Designing a nanobody against an alanine racemase C-terminal domain

The surface this nanobody covers is mostly beta strand, with hydrophobic side chains set among polar ones and loops at its edges. It belongs to a bacterial alanine racemase C-terminal domain-containing protein. All structures and outcomes here come from computation, with nothing measured in the laboratory.

Target sequence: MNFKGQIIQIRDLPDNTPVSYGRTYFTKGTQRIAVLSAGYGDGLPRSMSNRGKVLIQGKRVDIVGRVCMNMTMCDVSGVRDAMPGSEVVFLGSQGKETITGDDVASWTETISYEIFCSLGVGKRKEYVG

Starting nanobody: QVQLVESGGGSVQAGGSLRLSCAASGVTISNLPMGWFRQAPGKQREFVAAIMVRRNRIYYADSVKGRFTITRDNAKNTMYLQMDSLKPEDTAVYYCNAGRDPGYSTIYIYWGQGTQVTVSS

Numbering runs sequentially along each chain rather than following an antibody scheme. At the start, the nanobody's framework and its three binding loops, CDR1 to CDR3, lie over the target's Gln6 to Asp12 strand, Val35, and Met83 to Gly85. Each round makes substitutions in the parent, the best design so far, and is compared with it.

Round 1. What follows from P33V/R57G, in CDR1 and CDR2?

Prediction: The design ranks far worse, with no reliable binding pose. In the parent, Pro33 rests against the target's Gln9 and Arg11, and Arg57 forms a salt bridge with the target's Asp12. Glycine cannot supply that charge, and valine lacks proline's backbone restraint, so either change could be responsible.

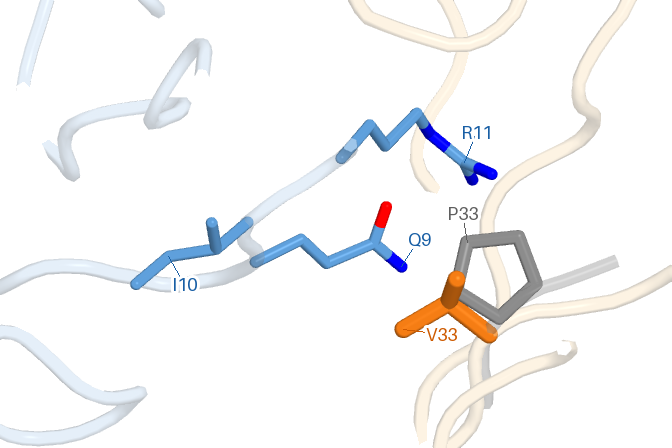
P33V beside the target's Gln9, Ile10 and Arg11, with the old side chain gray, the new one orange and target residues blue. Here and below, any dashes link polar atoms that lie close in one sampled model; only those that persist from model to model count as bonds in the text.

Round 2. How does G99K/Y108E, within CDR3, compare?

Prediction: The modelled interface deteriorates sharply, and the nanobody cannot be placed with confidence. Gly99 only grazes the target's Gln9 in the parent, as Tyr108 does the target's Met71. The new side chains bring charge to both sites and bulk to the first, but their effects cannot be separated.

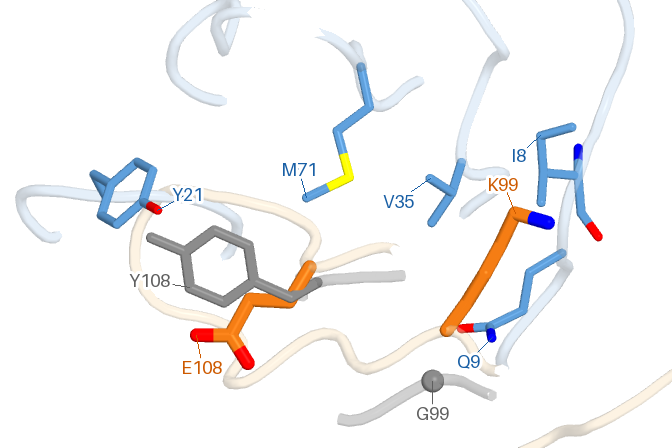
G99K/Y108E laid onto the parent's pose, near the target's Ile8, Gln9, Tyr21, Val35 and Met71.

Round 3. What does P102V do in CDR3?

Prediction: It ranks much worse and yields no dependable pose. Pro102 makes only slight contact with the target's Arg11, too little to explain the result. Valine, which branches next to the backbone, may favor a different loop shape.

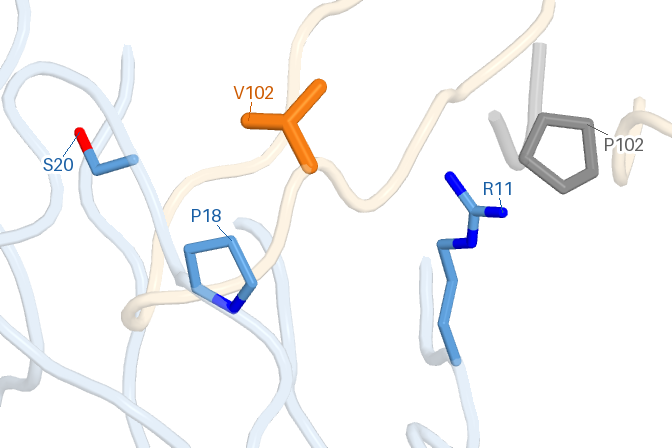
P102V laid onto the parent's pose, near the target's Arg11, Pro18 and Ser20.

Round 4. And P33L, in CDR1?

Prediction: The modelled interface deteriorates greatly, leaving the pose uncertain. This time the loss traces to position 33 alone. With neither leucine nor the earlier valine giving a convincing complex, the fit against the target's Gln9 and Arg11 seems to need proline's compact ring more than hydrophobicity as such.

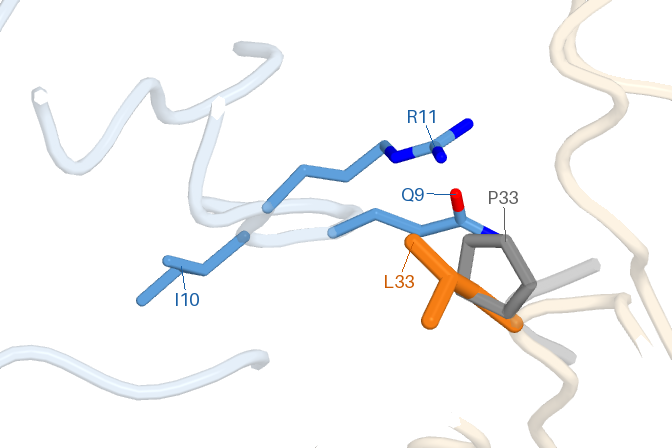
P33L with the target's Gln9, Ile10 and Arg11.

Round 5. Where does the CDR3 pair S105Q/Y108L leave the design?

Prediction: It ranks better and becomes the parent. Ser105 merely brushed the target's Ser20, whereas Gln105 forms a backbone-to-backbone hydrogen bond with the target's Tyr21. Leu108, like the tyrosine before it, hardly touches the target's Met71. The nanobody's Pro33 also gains a backbone hydrogen bond to the target's Gln9. Since both new bonds involve backbone, the pair may help by reseating the loops, though neither substitution can be credited alone.

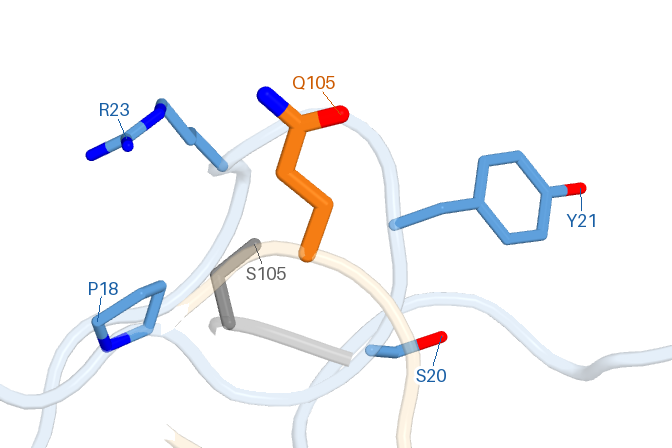
S105Q near the target's Pro18, Ser20, Tyr21 and Arg23.

Round 6. What is the effect of Y104V/I109H in CDR3?

Prediction: The variant ranks far worse, and no trustworthy pose emerges. Tyr104 only skims the target's Pro18 and Arg23, but Ile109 sits against its Ile8, Gln9, Val35 and Met71. A polar histidine ring on that largely hydrophobic patch is a plausible cause, although the valine may contribute.

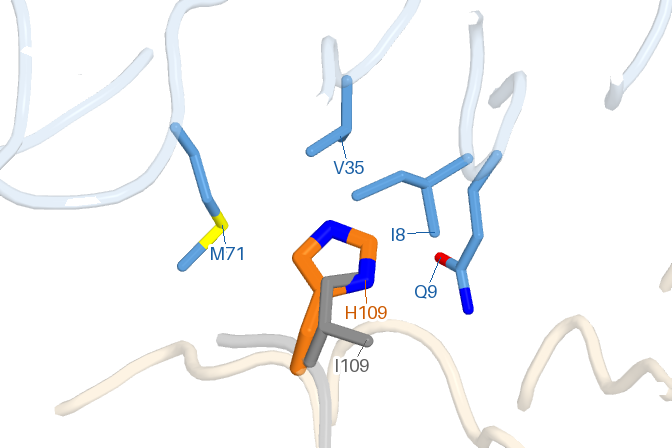
I109H laid onto the parent's pose, among the target's Ile8, Gln9, Val35 and Met71.

Round 7. What happens with R100G, also in CDR3?

Prediction: The modelled interface improves, and Gly100 is carried forward. Arg100 hydrogen-bonds to the target's Arg11 through backbone, and glycine keeps that bond. The contacts therefore leave the gain unexplained. Removing a positive charge near the target's arginine, or freeing the loop to bend, could account for it.

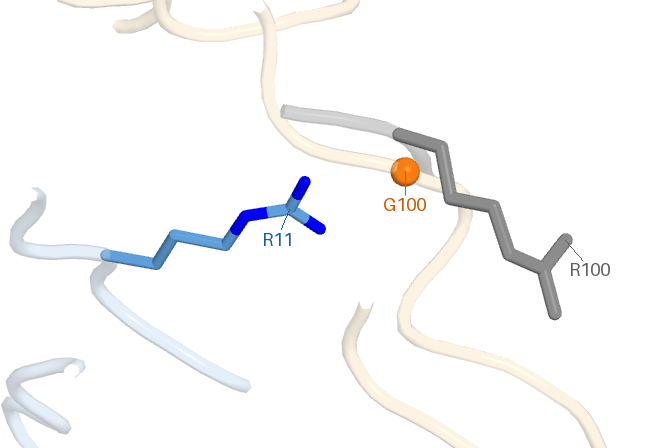
R100G next to the target's Arg11.

Round 8. How does the CDR3 combination G100V/I109L fare?

Prediction: It ranks much worse. Val100 loses the backbone hydrogen bond and scarcely reaches the target's Arg11, which bonds to the nanobody's Gly99 instead. Leu109 meets the same four target residues as isoleucine, and the nanobody's Ile107 gains packing on the target's Val35. The shifted bond suggests that valine displaces the loop, but leucine's different shape cannot be ruled out.

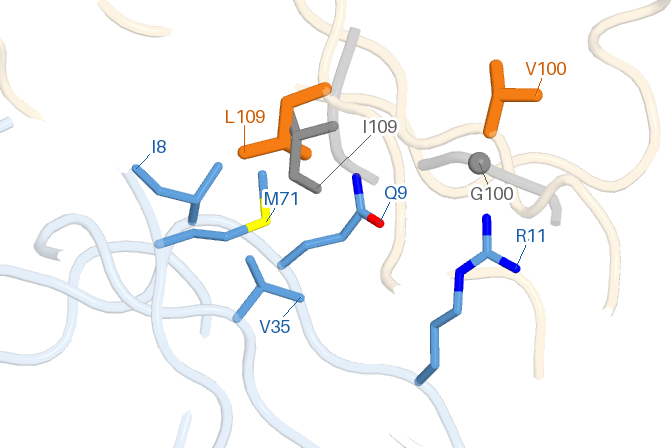
G100V/I109L with the target's Ile8, Gln9, Arg11, Val35 and Met71.

Round 9. What comes of Q105S/I107F in CDR3?

Prediction: The ranking is essentially unchanged, and the parent stays. Ile107 lies only loosely against the target's Ser20, Met71 and Met73, while Phe107 settles onto its Leu13, Val19, Ile33, Val35 and Met73. Gln105, which in this parent just grazes the target's Tyr21, gives way to a serine with no lasting contact. A gain at one position may offset a loss at the other.

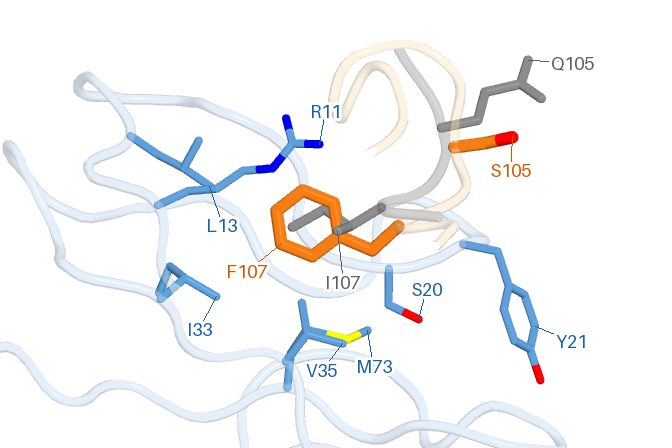
Q105S/I107F with the target's Arg11, Leu13, Ser20, Tyr21, Ile33, Val35 and Met73.

Round 10. What does R54K do in CDR2?

Prediction: The modelled interface holds about level, and the substitution is not kept. Arg54 packs against the target's Asp12 and forms a salt bridge with it, whereas Lys54 hardly makes contact. That bridge appears to add little, perhaps because water competes for the charges.

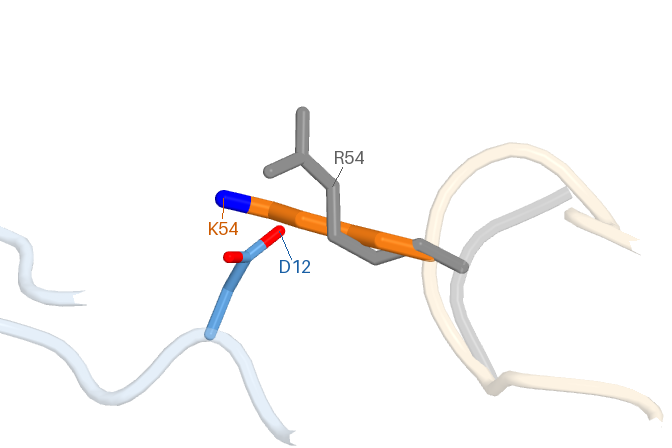
R54K beside the target's Asp12.

Round 11. How does P102S/I107L, in CDR3, compare?

Prediction: The modelled interface improves, making this the new parent. Leu107 replaces isoleucine's loose contacts with packing on the target's Arg11, Leu13, Ile33, Val35 and Met73. Ser102 gives up proline's contact with the target's Leu13 and makes no steady one of its own.

Elsewhere in the loop, Asp101 gains a salt bridge with the target's Arg11 as Gly100 loses its backbone bond there. Gln105 now packs against the target's Ser20, and Thr106 hydrogen-bonds to the backbone of the target's Pro18. Leucine plausibly suits the hydrophobic patch while serine, unlike the earlier valine, lets the loop settle, but the credit belongs to the pair.

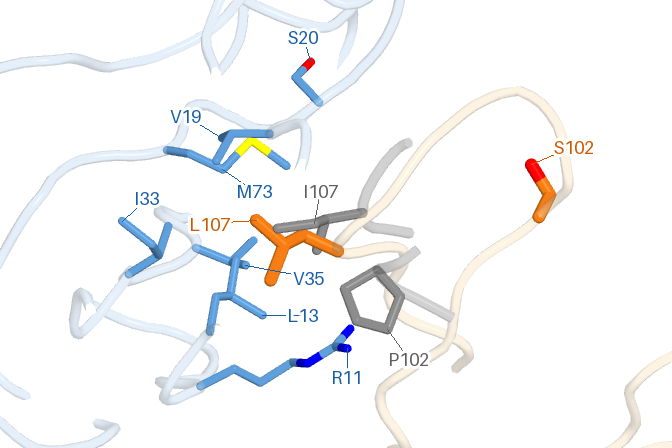
P102S/I107L with the target's Arg11, Leu13, Val19, Ser20, Ile33, Val35 and Met73.

Round 12. What follows from L108I/I109D in CDR3?

Prediction: The design ranks far worse and has no credible pose. Leu108 only brushes the target's Gln9 and Met71, while Ile109 covers its Ile8, Gln9, Val35 and Met71. Burying an aspartate there would be costly, which makes it the likelier cause of the two.

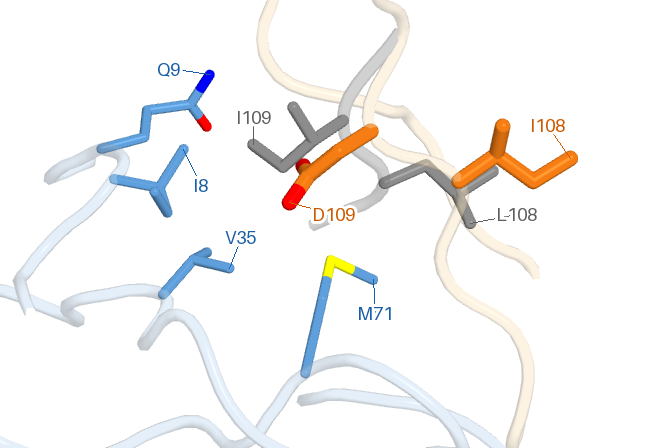
L108I/I109D laid onto the parent's pose, near the target's Ile8, Gln9, Val35 and Met71.

Round 13. What about Y59F/I109R, in CDR2 and CDR3?

Prediction: The modelled interface deteriorates severely, with no settled placement. Tyr59 lies on the target's Met83 and Pro84, and phenylalanine would keep the ring while dropping the hydroxyl. Arginine is the more drastic change, putting a long, charged side chain on the patch that Ile109 covers, although its effect is not isolated.

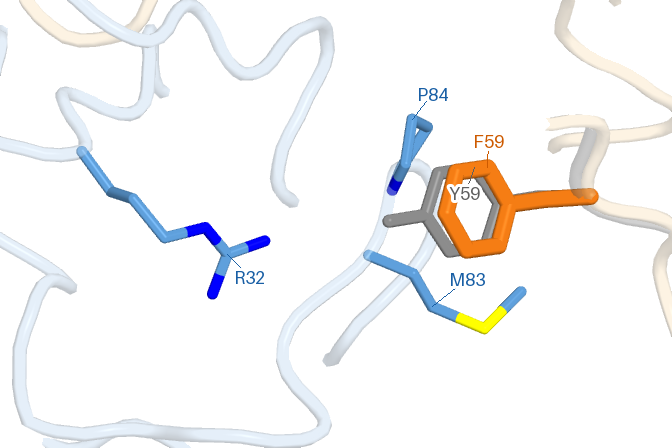
Y59F laid onto the parent's pose, near the target's Arg32, Met83 and Pro84.

Round 14. How does G99V fare in CDR3?

Prediction: It ranks much worse, without a reliable pose. Gly99 hardly touches the target's Gln9, so there is little direct contact to lose. The position may lack room for a side chain or need a backbone bend that glycine makes easily, either of which would also fit the lysine result in round 2.

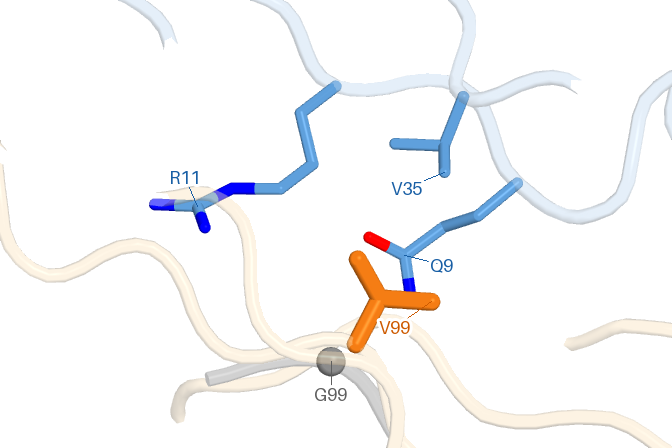
G99V laid onto the parent's pose, near the target's Gln9, Arg11 and Val35.

Round 15. What is the effect of G99N/Y104W in CDR3?

Prediction: The modelled interface deteriorates greatly. Asn99 packs against the target's Gln9, which glycine only grazed, and the nanobody's Asn97 gains a hydrogen bond to that same residue. Trp104 skims only the target's Ser20, where tyrosine skimmed Ser20 to Gly22. The framework's Gln44 loses its hydrogen bond to the backbone of the target's Tyr127. Added bulk at position 99 may shift the nanobody despite the new contacts, though tryptophan could share the responsibility.

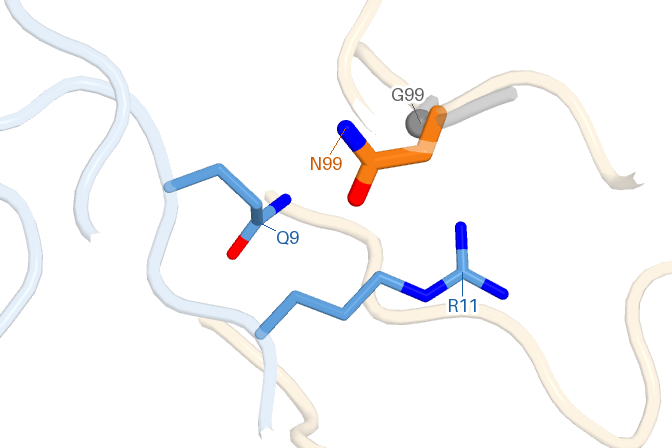
G99N with the target's Gln9 and Arg11.

Round 16. What does N97D do at the base of CDR3?

Prediction: The variant ranks far worse, and its pose is uncertain. Asn97 has only slight contact with the target's Ile8. Aspartate is nearly the same size, so the cost may lie in placing a charge by a hydrophobic residue or in losing the amide's hydrogen-bond donor.

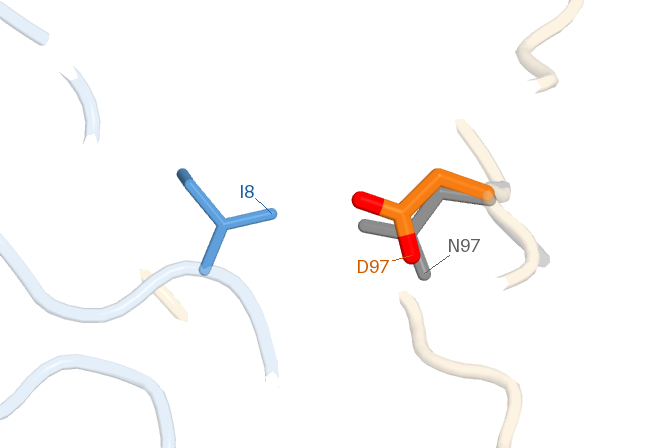
N97D laid onto the parent's pose, beside the target's Ile8.

Round 17. And N97Y, at the same position?

Prediction: It ranks worse. Tyr97 packs on the target's Ile8, which asparagine only brushed, and hydrogen-bonds to its backbone. The nanobody's Met52 also gains packing on the target's Gln9. However, the framework rearranges: a backbone bond to the target's Gln6 passes from Arg45 to Phe47, Phe47 leaves the target's Met83, and Gln44 loses its bond to the target's Tyr127. The large ring seems to gain local contact at the expense of the overall fit.

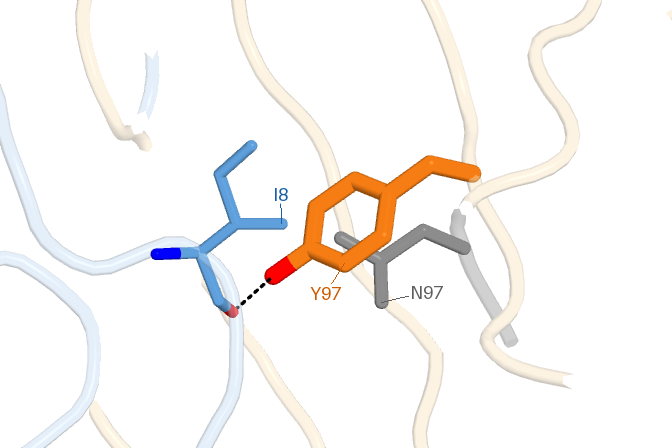
N97Y beside the target's Ile8.

Round 18. Where does Y59K/L107V, in CDR2 and CDR3, leave the design?

Prediction: The modelled interface deteriorates. Lys59 keeps tyrosine's contact with the target's Met83 but loses Pro84. Of leucine's five target partners, the shorter Val107 retains only Met73. The nanobody's Thr106 loses a hydrogen bond to the backbone of the target's Ser20, while Gly100 regains its bond to the target's Arg11. Both substitutions thin the packing, so both may contribute.

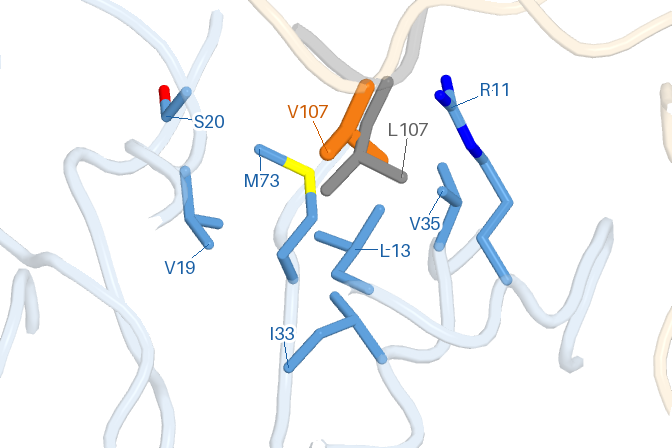
L107V with the target's Arg11, Leu13, Val19, Ser20, Ile33, Val35 and Met73.

The best design overall comes from round 11 and carries R100G/P102S/S105Q/I107L/Y108L, all in CDR3. It ranks far better than the starting nanobody, and its interface is predicted with confidence.

Final nanobody: QVQLVESGGGSVQAGGSLRLSCAASGVTISNLPMGWFRQAPGKQREFVAAIMVRRNRIYYADSVKGRFTITRDNAKNTMYLQMDSLKPEDTAVYYCNAGGDSGYQTLLIYWGQGTQVTVSS

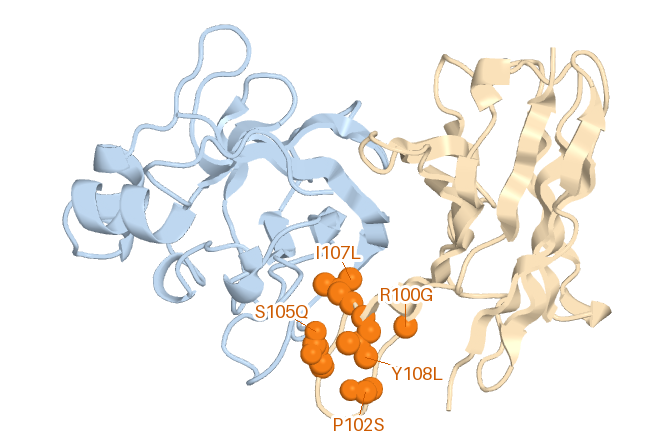
The whole final complex, with the target pale blue, the nanobody pale orange and the side chains that differ from the start as orange spheres.

For this target, the predictions favor hydrophobic side chains on two neighboring patches. The nanobody's Leu107 covers the target's Leu13, Ile33, Val35 and Met73; phenylalanine also fills this site, while valine reaches little of it. Ile109 covers the target's Ile8, Gln9, Val35 and Met71, and every variant replacing it ranks far worse, though each carries a second substitution.

Around these patches, the modelled interface relies on the nanobody's compact Pro33 against the target's Gln9 and Arg11, acidic Asp101 paired with that arginine, and Gln105 and Thr106 along the target's Pro18 to Tyr21 loop. On the nanobody's side, Phe37 and Trp111 cover the target's Ile8, while Phe47, Ala50, Met52 and Tyr59 pack around the target's Pro84. Framework residues Gln44 and Arg45 add hydrogen bonds to the target's Tyr127 and Gln6.

Within the binder, the predictions favor glycine at 99 and 100, a small neutral asparagine at 97, and serine at 102 alongside Leu107. They argue against charged or polar residues at 109, replacing Pro33, valine at 102, and added bulk at 97 or 99, even when that bulk makes new contacts.